# Designing a minibinder against a Burkholderiales BLUF domain-containing protein

The surface covered by the binder combined a helix bearing leucines and charged side chains, a neighbouring loop and strand, and a tryptophan near the C-terminus. It belonged to a BLUF domain-containing protein from Burkholderiales.

Target sequence: MSDLQCLLYMSTAARDMAPDELDAMLLRARARNQSMGITGALLHYGGRFVQILEGESASVEQCFQRISADKRHGEITRIHSGPVAAPSFPDWSMRYVVNAGPPDRAVVAFLDELQCRPSPETVRQAIALLGRLAGGSADWQSR

Starting minibinder, 80 residues: QSLKDHKFSVNDLFMFVLHVYARYYKATPEEVRELYREFSKTAGDKGYITVEDLKKIAEVMKNSPFAKSIEYTAKLIENQ

Predicted structure:
Amino acid sequence: MSDLQCLLYMSTAARDMAPDELDAMLLRARARNQSMGITGALLHYGGRFVQILEGESASVEQCFQRISADKRHGEITRIHSGPVAAPSFPDWSMRYVVNAGPPDRAVVAFLDELQCRPSPETVRQAIALLGRLAGGSADWQSR
Amino acid sequence: QSLKDHKFSVNDLFMFVLHVYARYYKATPEEVRELYREFSKTAGDKGYITVEDLKKIAEVMKNSPFAKSIEYTAKLIENQ
Repeated sequence: MSDLQCLLYMSTAARDMAPDELDAMLLRARARNQSMGITGALLHYGGRFVQILEGESASVEQCFQRISADKRHGEITRIHSGPVAAPSFPDWSMRYVVNAGPPDRAVVAFLDELQCRPSPETVRQAIALLGRLAGGSADWQSR
Repeated sequence: QSLKDHKFSVNDLFMFVLHVYARYYKATPEEVRELYREFSKTAGDKGYITVEDLKKIAEVMKNSPFAKSIEYTAKLIENQ
């Protein structure tokens, strides 16, 4: 039996975090995830963080408990956790995606629905959204 | 725990440096590919990059537009 689990959560992004504070947080998060065998993605969109964590069940739960206990993070809501057949982000300890432009109203509405009324379908759509937004050109890997 | 001896994945550290740079500047596709190639070459068969490896990349790429972003990243890692 596979014990590969995913966990999806949403939180509020701190508006006044200095760039070097954010950079340090992201750097340590990547190191933590790698050390725990965790892969995933982190989306910064419309003032919110949306993150998927993937890995062994005990490791994912331990990682989320550390994240939840850190009071420097905003309000954190577990949206979903459950088994998966394969990781969606196998090559990333944390694929970080930030939206620099004005938020798309349809995406904001979707994130609101996800936060308030998650369903298996909206969870699948959220993982797909993370993949789409993270998936831009990978031309830099061509040889 | 200190990150001085941490073995970073190539993808994670490459994207971190690129993210730092992109906050202020725009890299051409060729510049991005050159950065990735240097990270991959330095990692070699072991497949990871330490802060000592990153300092070597900073020296090799001293004349690159990424030089300051690489140096910033190395310093940030050392301070964690």

All structures and binding outcomes described here were computed, and none was measured. Each trial made one or more substitutions in the incumbent, the best design up to that point, and was compared with it.

## Trial 1: F to Y at position 14, R to Q at position 23

In the binder's first helix, F14 lay against target W140, while R23 touched target P19 and formed a salt bridge with D23. The pair was predicted to destabilize the complex severely. Y14 found no steady contact, Q23 only grazed D23, and binder R33 and Y36 left W140. Either the lost charge pairing or the disturbed aromatic packing could have been responsible.

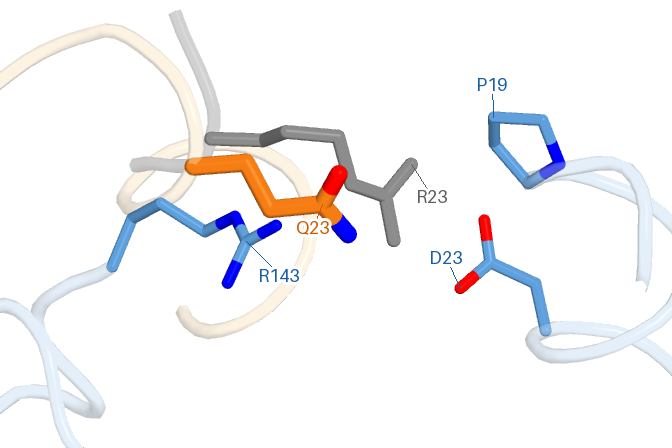
R to Q at position 23, with the old side chain gray, the new one orange, and target P19, D23 and R143 blue. These views use one predicted model apiece and draw its polar contacts as dashes; the text goes by what most predictions agree on, which may be fewer bonds.

## Trial 2: S to R at position 9

S9, in the binder's opening loop, only brushed target Q34. The variant was a better predicted binder and became the incumbent. R9 lay along target D91, W92 and S93, hydrogen bonding to S93 and the P90 backbone. A long, positive side chain probably suited this loop, with its acidic D91.

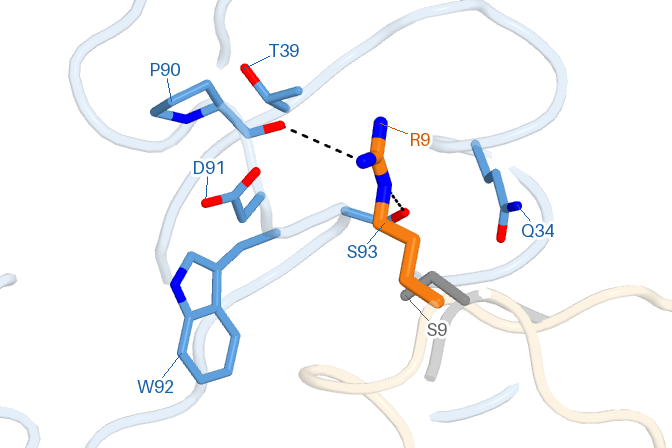
S to R at position 9, beside target Q34 and P90 to S93.

## Trial 3: R to K at position 9

The newly installed R9 spanned the target loop from P90 to S93. Lysine was predicted to be neutral, and arginine stayed. K9 rested on target Q34 instead, while binder M15 gained contact with target R95. This suggested that length and positive charge mattered more than arginine's particular hydrogen bonds.

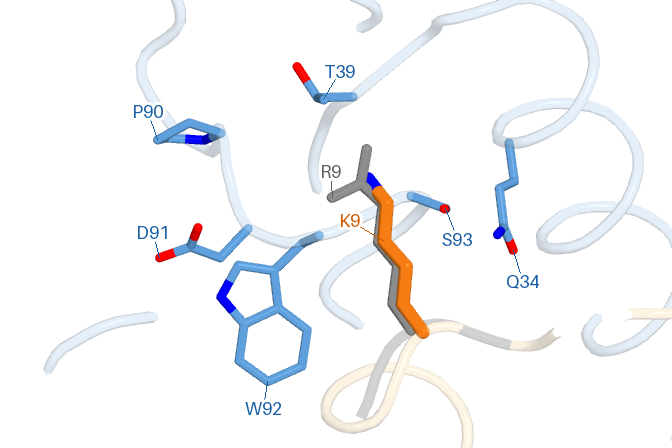
R to K at position 9, beside target Q34 and P90 to S93.

## Trial 4: D to G at position 12

D12, in the binder's first helix, sat against target R30 and hydrogen bonded to S93 and the backbones of S93 and M94. Glycine was predicted to be strongly deleterious. G12 scarcely reached target R30 and W92, and binder R9 lost its hold on W92 and S93. The substitution probably removed a polar anchor, and flexible glycine may also have weakened the helix.

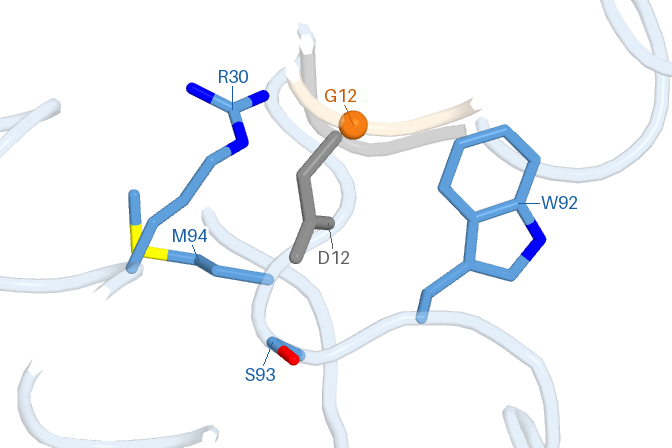
D to G at position 12, with target R30, W92, S93 and M94.

## Trial 5: N to G at position 11, F to W at position 16

In the same helix, N11 touched target W92 and hydrogen bonded to the D91 backbone, while F16 covered target D23, L27 and R30. The result was a much poorer predicted binder. G11 lost the hydrogen bond, W16 exchanged R30 for target L26, and binder R9 released P90 and D91. A looser grip on the loop or tryptophan's bulk could each explain the loss.

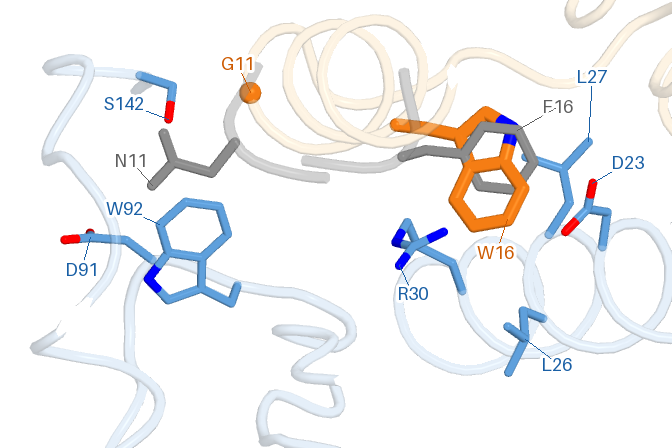
N to G at position 11 and F to W at position 16, with target D23, L26, L27, R30, D91 and W92.

## Trial 6: L to I at position 13

L13, in the binder's first helix, made only glancing contact with target L27. Predicted binding was essentially unchanged, and the incumbent stood. I13 remained just as peripheral, although binder N11 gained a hydrogen bond to target Q141. Swapping similar hydrophobic residues apparently mattered little here.

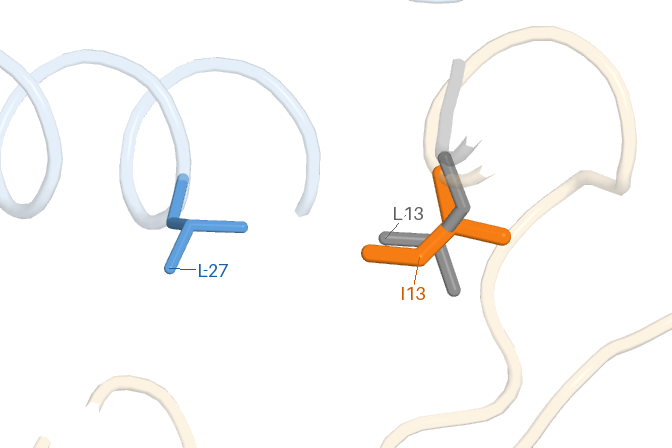
L to I at position 13, near target L27.

## Trial 7: H to N at position 19

Farther along that helix, H19 leaned on target Y96, a strand residue. The substitution was predicted to be neutral and was not kept. N19 hydrogen bonded to the Y96 backbone, which may have compensated for the lost ring packing.

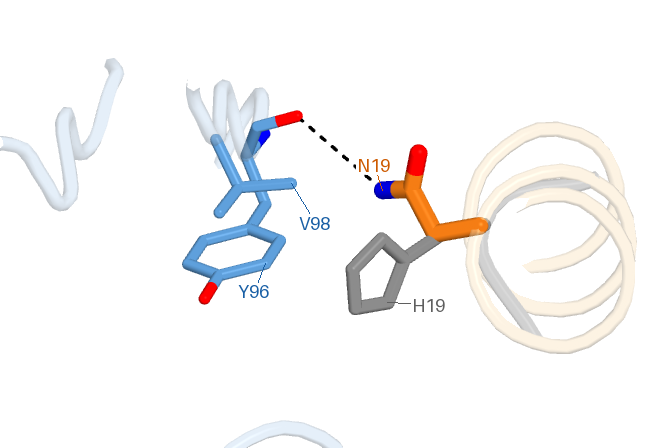
H to N at position 19, with target Y96 and V98.

## Trial 8: L to E at position 3, R to I at position 9

Binder loop residue L3 nestled against target L27 and R28, while R9 engaged P90 to S93. Together the substitutions were predicted to be deleterious. E3 had no lasting contact, and I9 touched W92 and S93 without hydrogen bonding. Binder H6 and K7 also let go of target Q34. Lost hydrophobic packing at position 3 and lost charge at position 9 were both plausible causes.

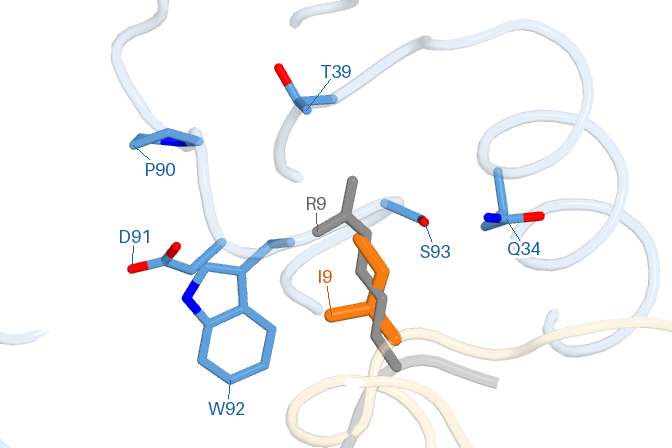
R to I at position 9, beside target Q34 and P90 to S93.

## Trial 9: K to N at position 7, N to Y at position 11

Binder K7, in the opening loop, hydrogen bonded through its backbone to target Q34, while N11 bonded to the target D91 backbone and touched W92. This variant was a poorer predicted binder. N7 preserved its backbone bond, but Y11 merely rested on D91 and W92, and binder R9 lost packing against W92 and S93. These changes pointed toward tyrosine as the cause, though it was not tested alone.

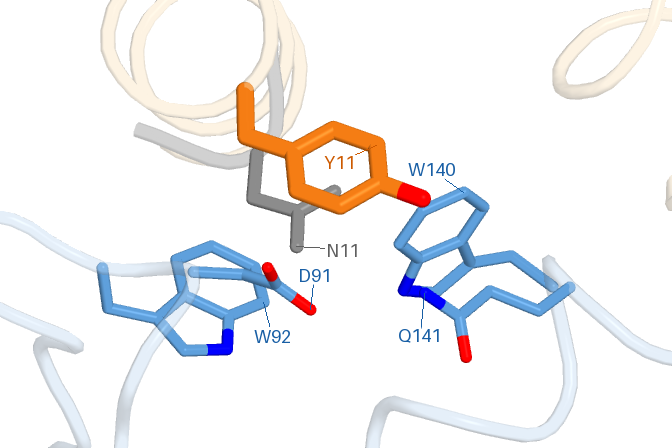
N to Y at position 11, with target D91, W92, W140 and Q141.

## Trial 10: R to Q at position 37

R37, in the binder's second helix, lay just within reach of target R143. Glutamine was predicted neither to stabilize nor to destabilize the complex, so R37 remained. Q37 was equally marginal, suggesting that the charge here contributed little.

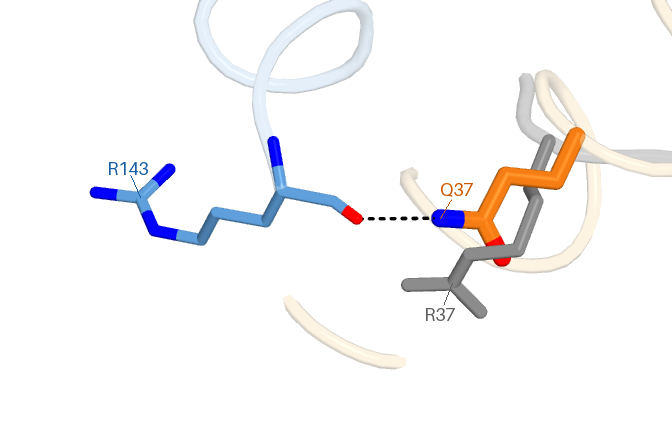
R to Q at position 37, near target R143.

## Trial 11: D to Q at position 12, R to Y at position 37

Binder D12 engaged target R30, S93 and M94, whereas R37 only skimmed target R143. The combination was predicted to destabilize the complex greatly. The binder shifted, Q12 kept only faint contact with R30 and S93, and Y37 had no consistent partner. Binder H6 and R9 also lost hydrogen bonds. In light of trial 4, losing the short, negative aspartate was the likelier cause, although tyrosine may have contributed.

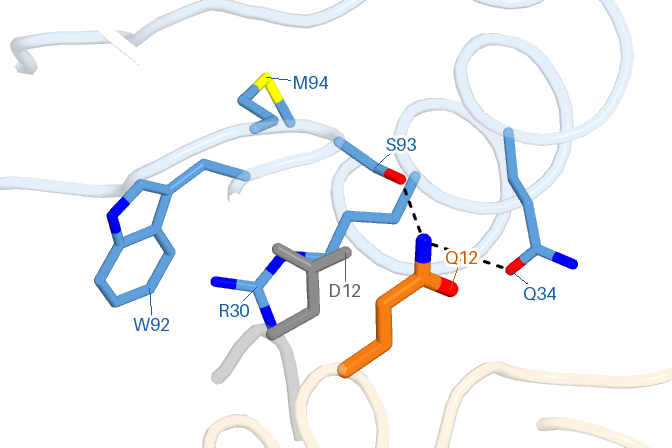
D to Q at position 12, with target R30, Q34, W92, S93 and M94.

## Trial 12: H to Y at position 6

H6, in the binder's opening loop, touched target A31 and Q34 and hydrogen bonded to the latter. Tyrosine was predicted to be deleterious. Y6 retained the packing but traded the Q34 bond for bonds to the backbones of target A31 and S35, while the binder's R9 backbone bonded to Q34. The contacts did not readily explain the decline.

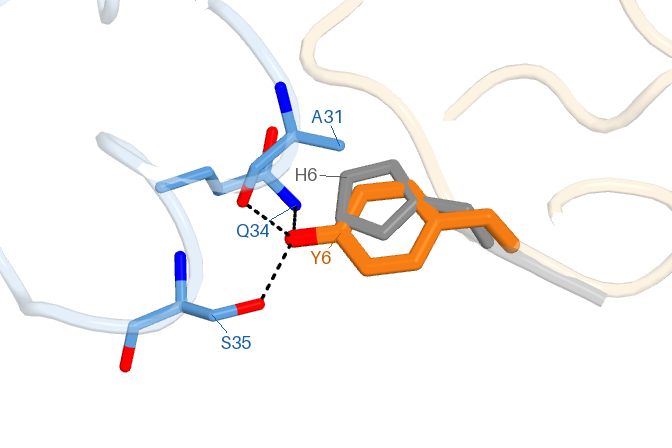
H to Y at position 6, with target A31, Q34 and S35.

## Trial 13: Q to E at position 80

The binder's C-terminal Q80 hydrogen bonded to target R28. The variant was a comparable predicted binder and was not adopted. E80 formed a salt bridge and a backbone hydrogen bond with R28 and touched target A24. At a presumably mobile chain end, competition from water may have left the charge pair with little net value.

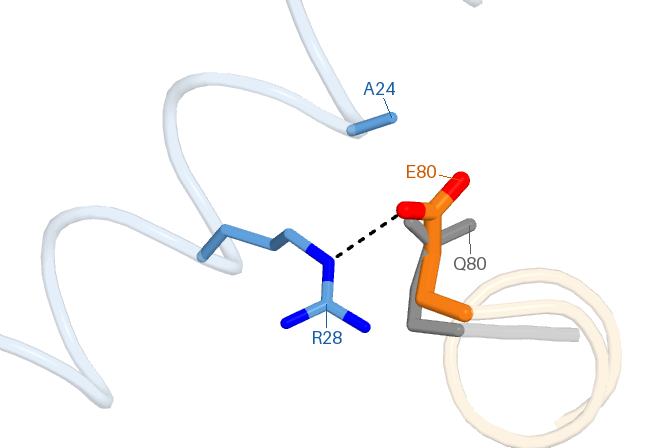
Q to E at position 80, with target A24 and R28.

## Trial 14: R to N at position 9

Binder R9 stretched across target D91, W92 and S93 and bonded to the P90 backbone. Asparagine was predicted to destabilize the complex. N9 hydrogen bonded to the D91 backbone and, through its own backbone, to target Q34. Like the original serine, it was short and uncharged, which probably explained why it failed to match arginine or lysine.

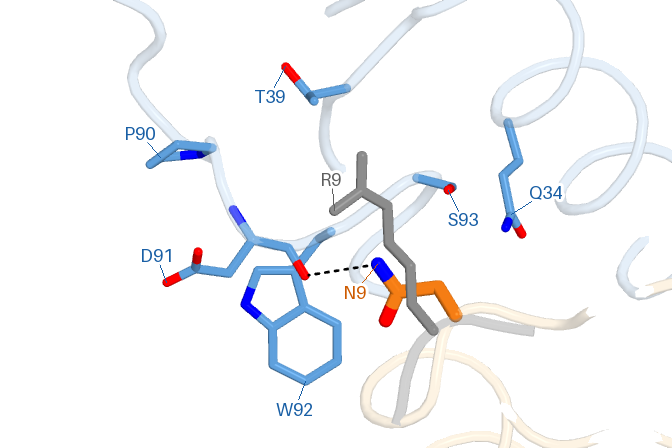
R to N at position 9, beside target Q34 and P90 to S93.

## Trial 15: F to N at position 8

F8, in the binder's opening loop, pressed against target L27. The substitution was predicted to be highly deleterious. The binder could not be placed reliably on the target, so the new contacts were unknown. The phenyl ring may have both shielded L27 and organized the binder's loop, roles ill suited to a small polar residue.

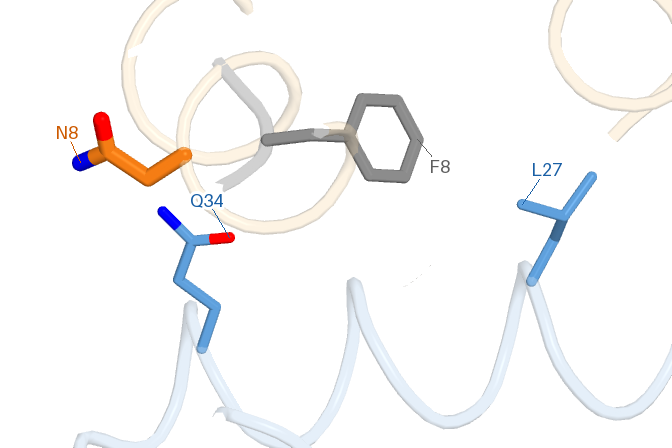
F to N at position 8, overlaid on the incumbent's pose, with target L27 and Q34.

## Trial 16: R to P at position 9

Binder R9 hydrogen bonded to target S93 and the P90 backbone, touching D91 and W92 between them. Proline gave a far poorer predicted binder. P9 contacted only target Q34, and binder K7 and N11 lost their hydrogen bonds to Q34 and D91, respectively. Beyond removing charge and reach, proline's rigid ring probably distorted the surrounding backbone.

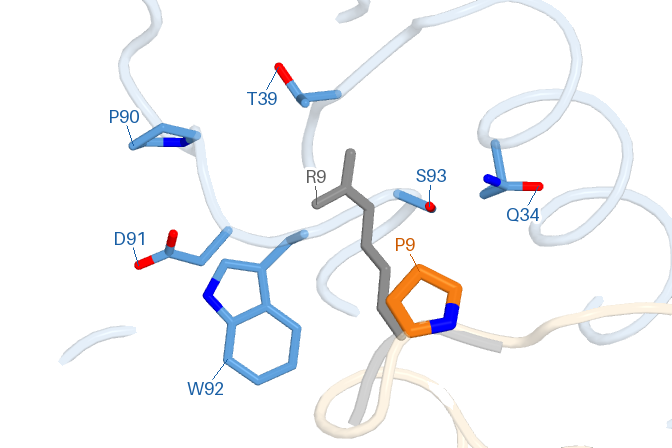
R to P at position 9, beside target Q34 and P90 to S93.

## Trial 17: M to E at position 15, F to Q at position 16

In the binder's first helix, M15 lay against target W92 and W140, and F16 against target D23, L27 and R30. The pair was predicted to be beneficial, and the variant became the incumbent. E15 kept both tryptophan contacts, hydrogen bonded to W92, and formed salt bridges with target R30 and R95. Q16 still touched L27 and hydrogen bonded to R30 and the D23 backbone. Satisfying polar groups while preserving packing probably helped, though neither substitution could be credited alone.

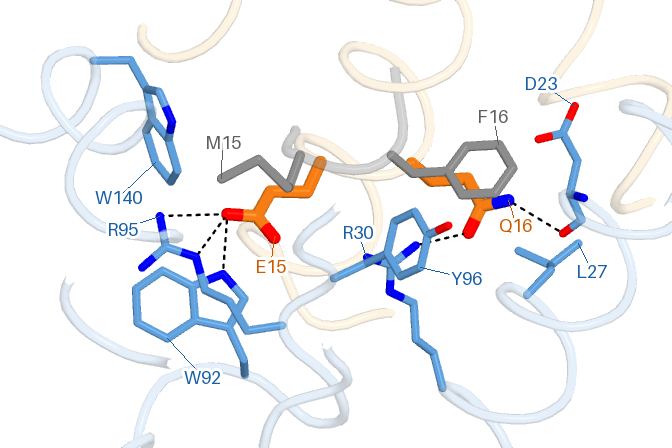
M to E at position 15 and F to Q at position 16, with target D23, L27, R30, W92, R95 and W140.

## The final design

The best design carried S to R at position 9, M to E at position 15 and F to Q at position 16. It was a far better predicted binder than the start, with a confidently modelled interface.

Final sequence: QSLKDHKFRVNDLFEQVLHVYARYYKATPEEVRELYREFSKTAGDKGYITVEDLKKIAEVMKNSPFAKSIEYTAKLIENQ

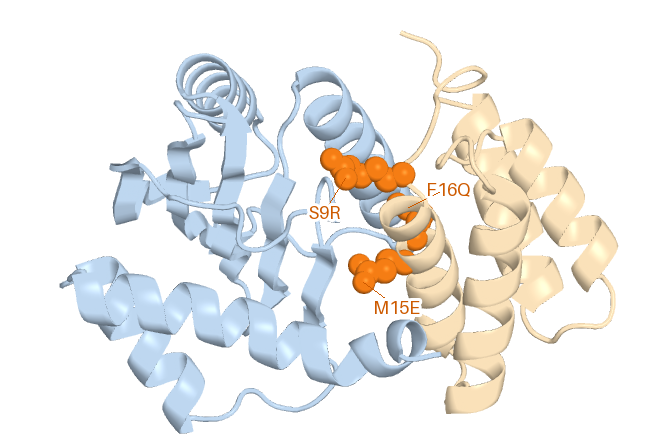
The final complex, with the target pale blue, the binder pale orange, and side chains differing from the start as orange spheres.

## What this target wanted from a binder

The predictions favored an interface centred on the binder's opening loop and first helix. Single substitutions supported a hydrophobic phenylalanine at position 8 against target L27, aspartate at 12 beside target R30 and S93, a long positive residue at 9, and histidine over tyrosine at 6.

Paired substitutions gave less direct support for glutamate at 15 and glutamine at 16, facing the target's arginines, and for retaining binder L3, N11, F14 and R23. The substitutions tried singly at positions 13, 19, 37 and 80 made little difference.

The changes to avoid were removing the aspartate at 12, putting a small polar residue at 8, and placing proline or a short, uncharged residue at 9. The predictions favored polar partners for the patch around target R30 and P90 to R95, with hydrophobic cover maintained over L27 and W140.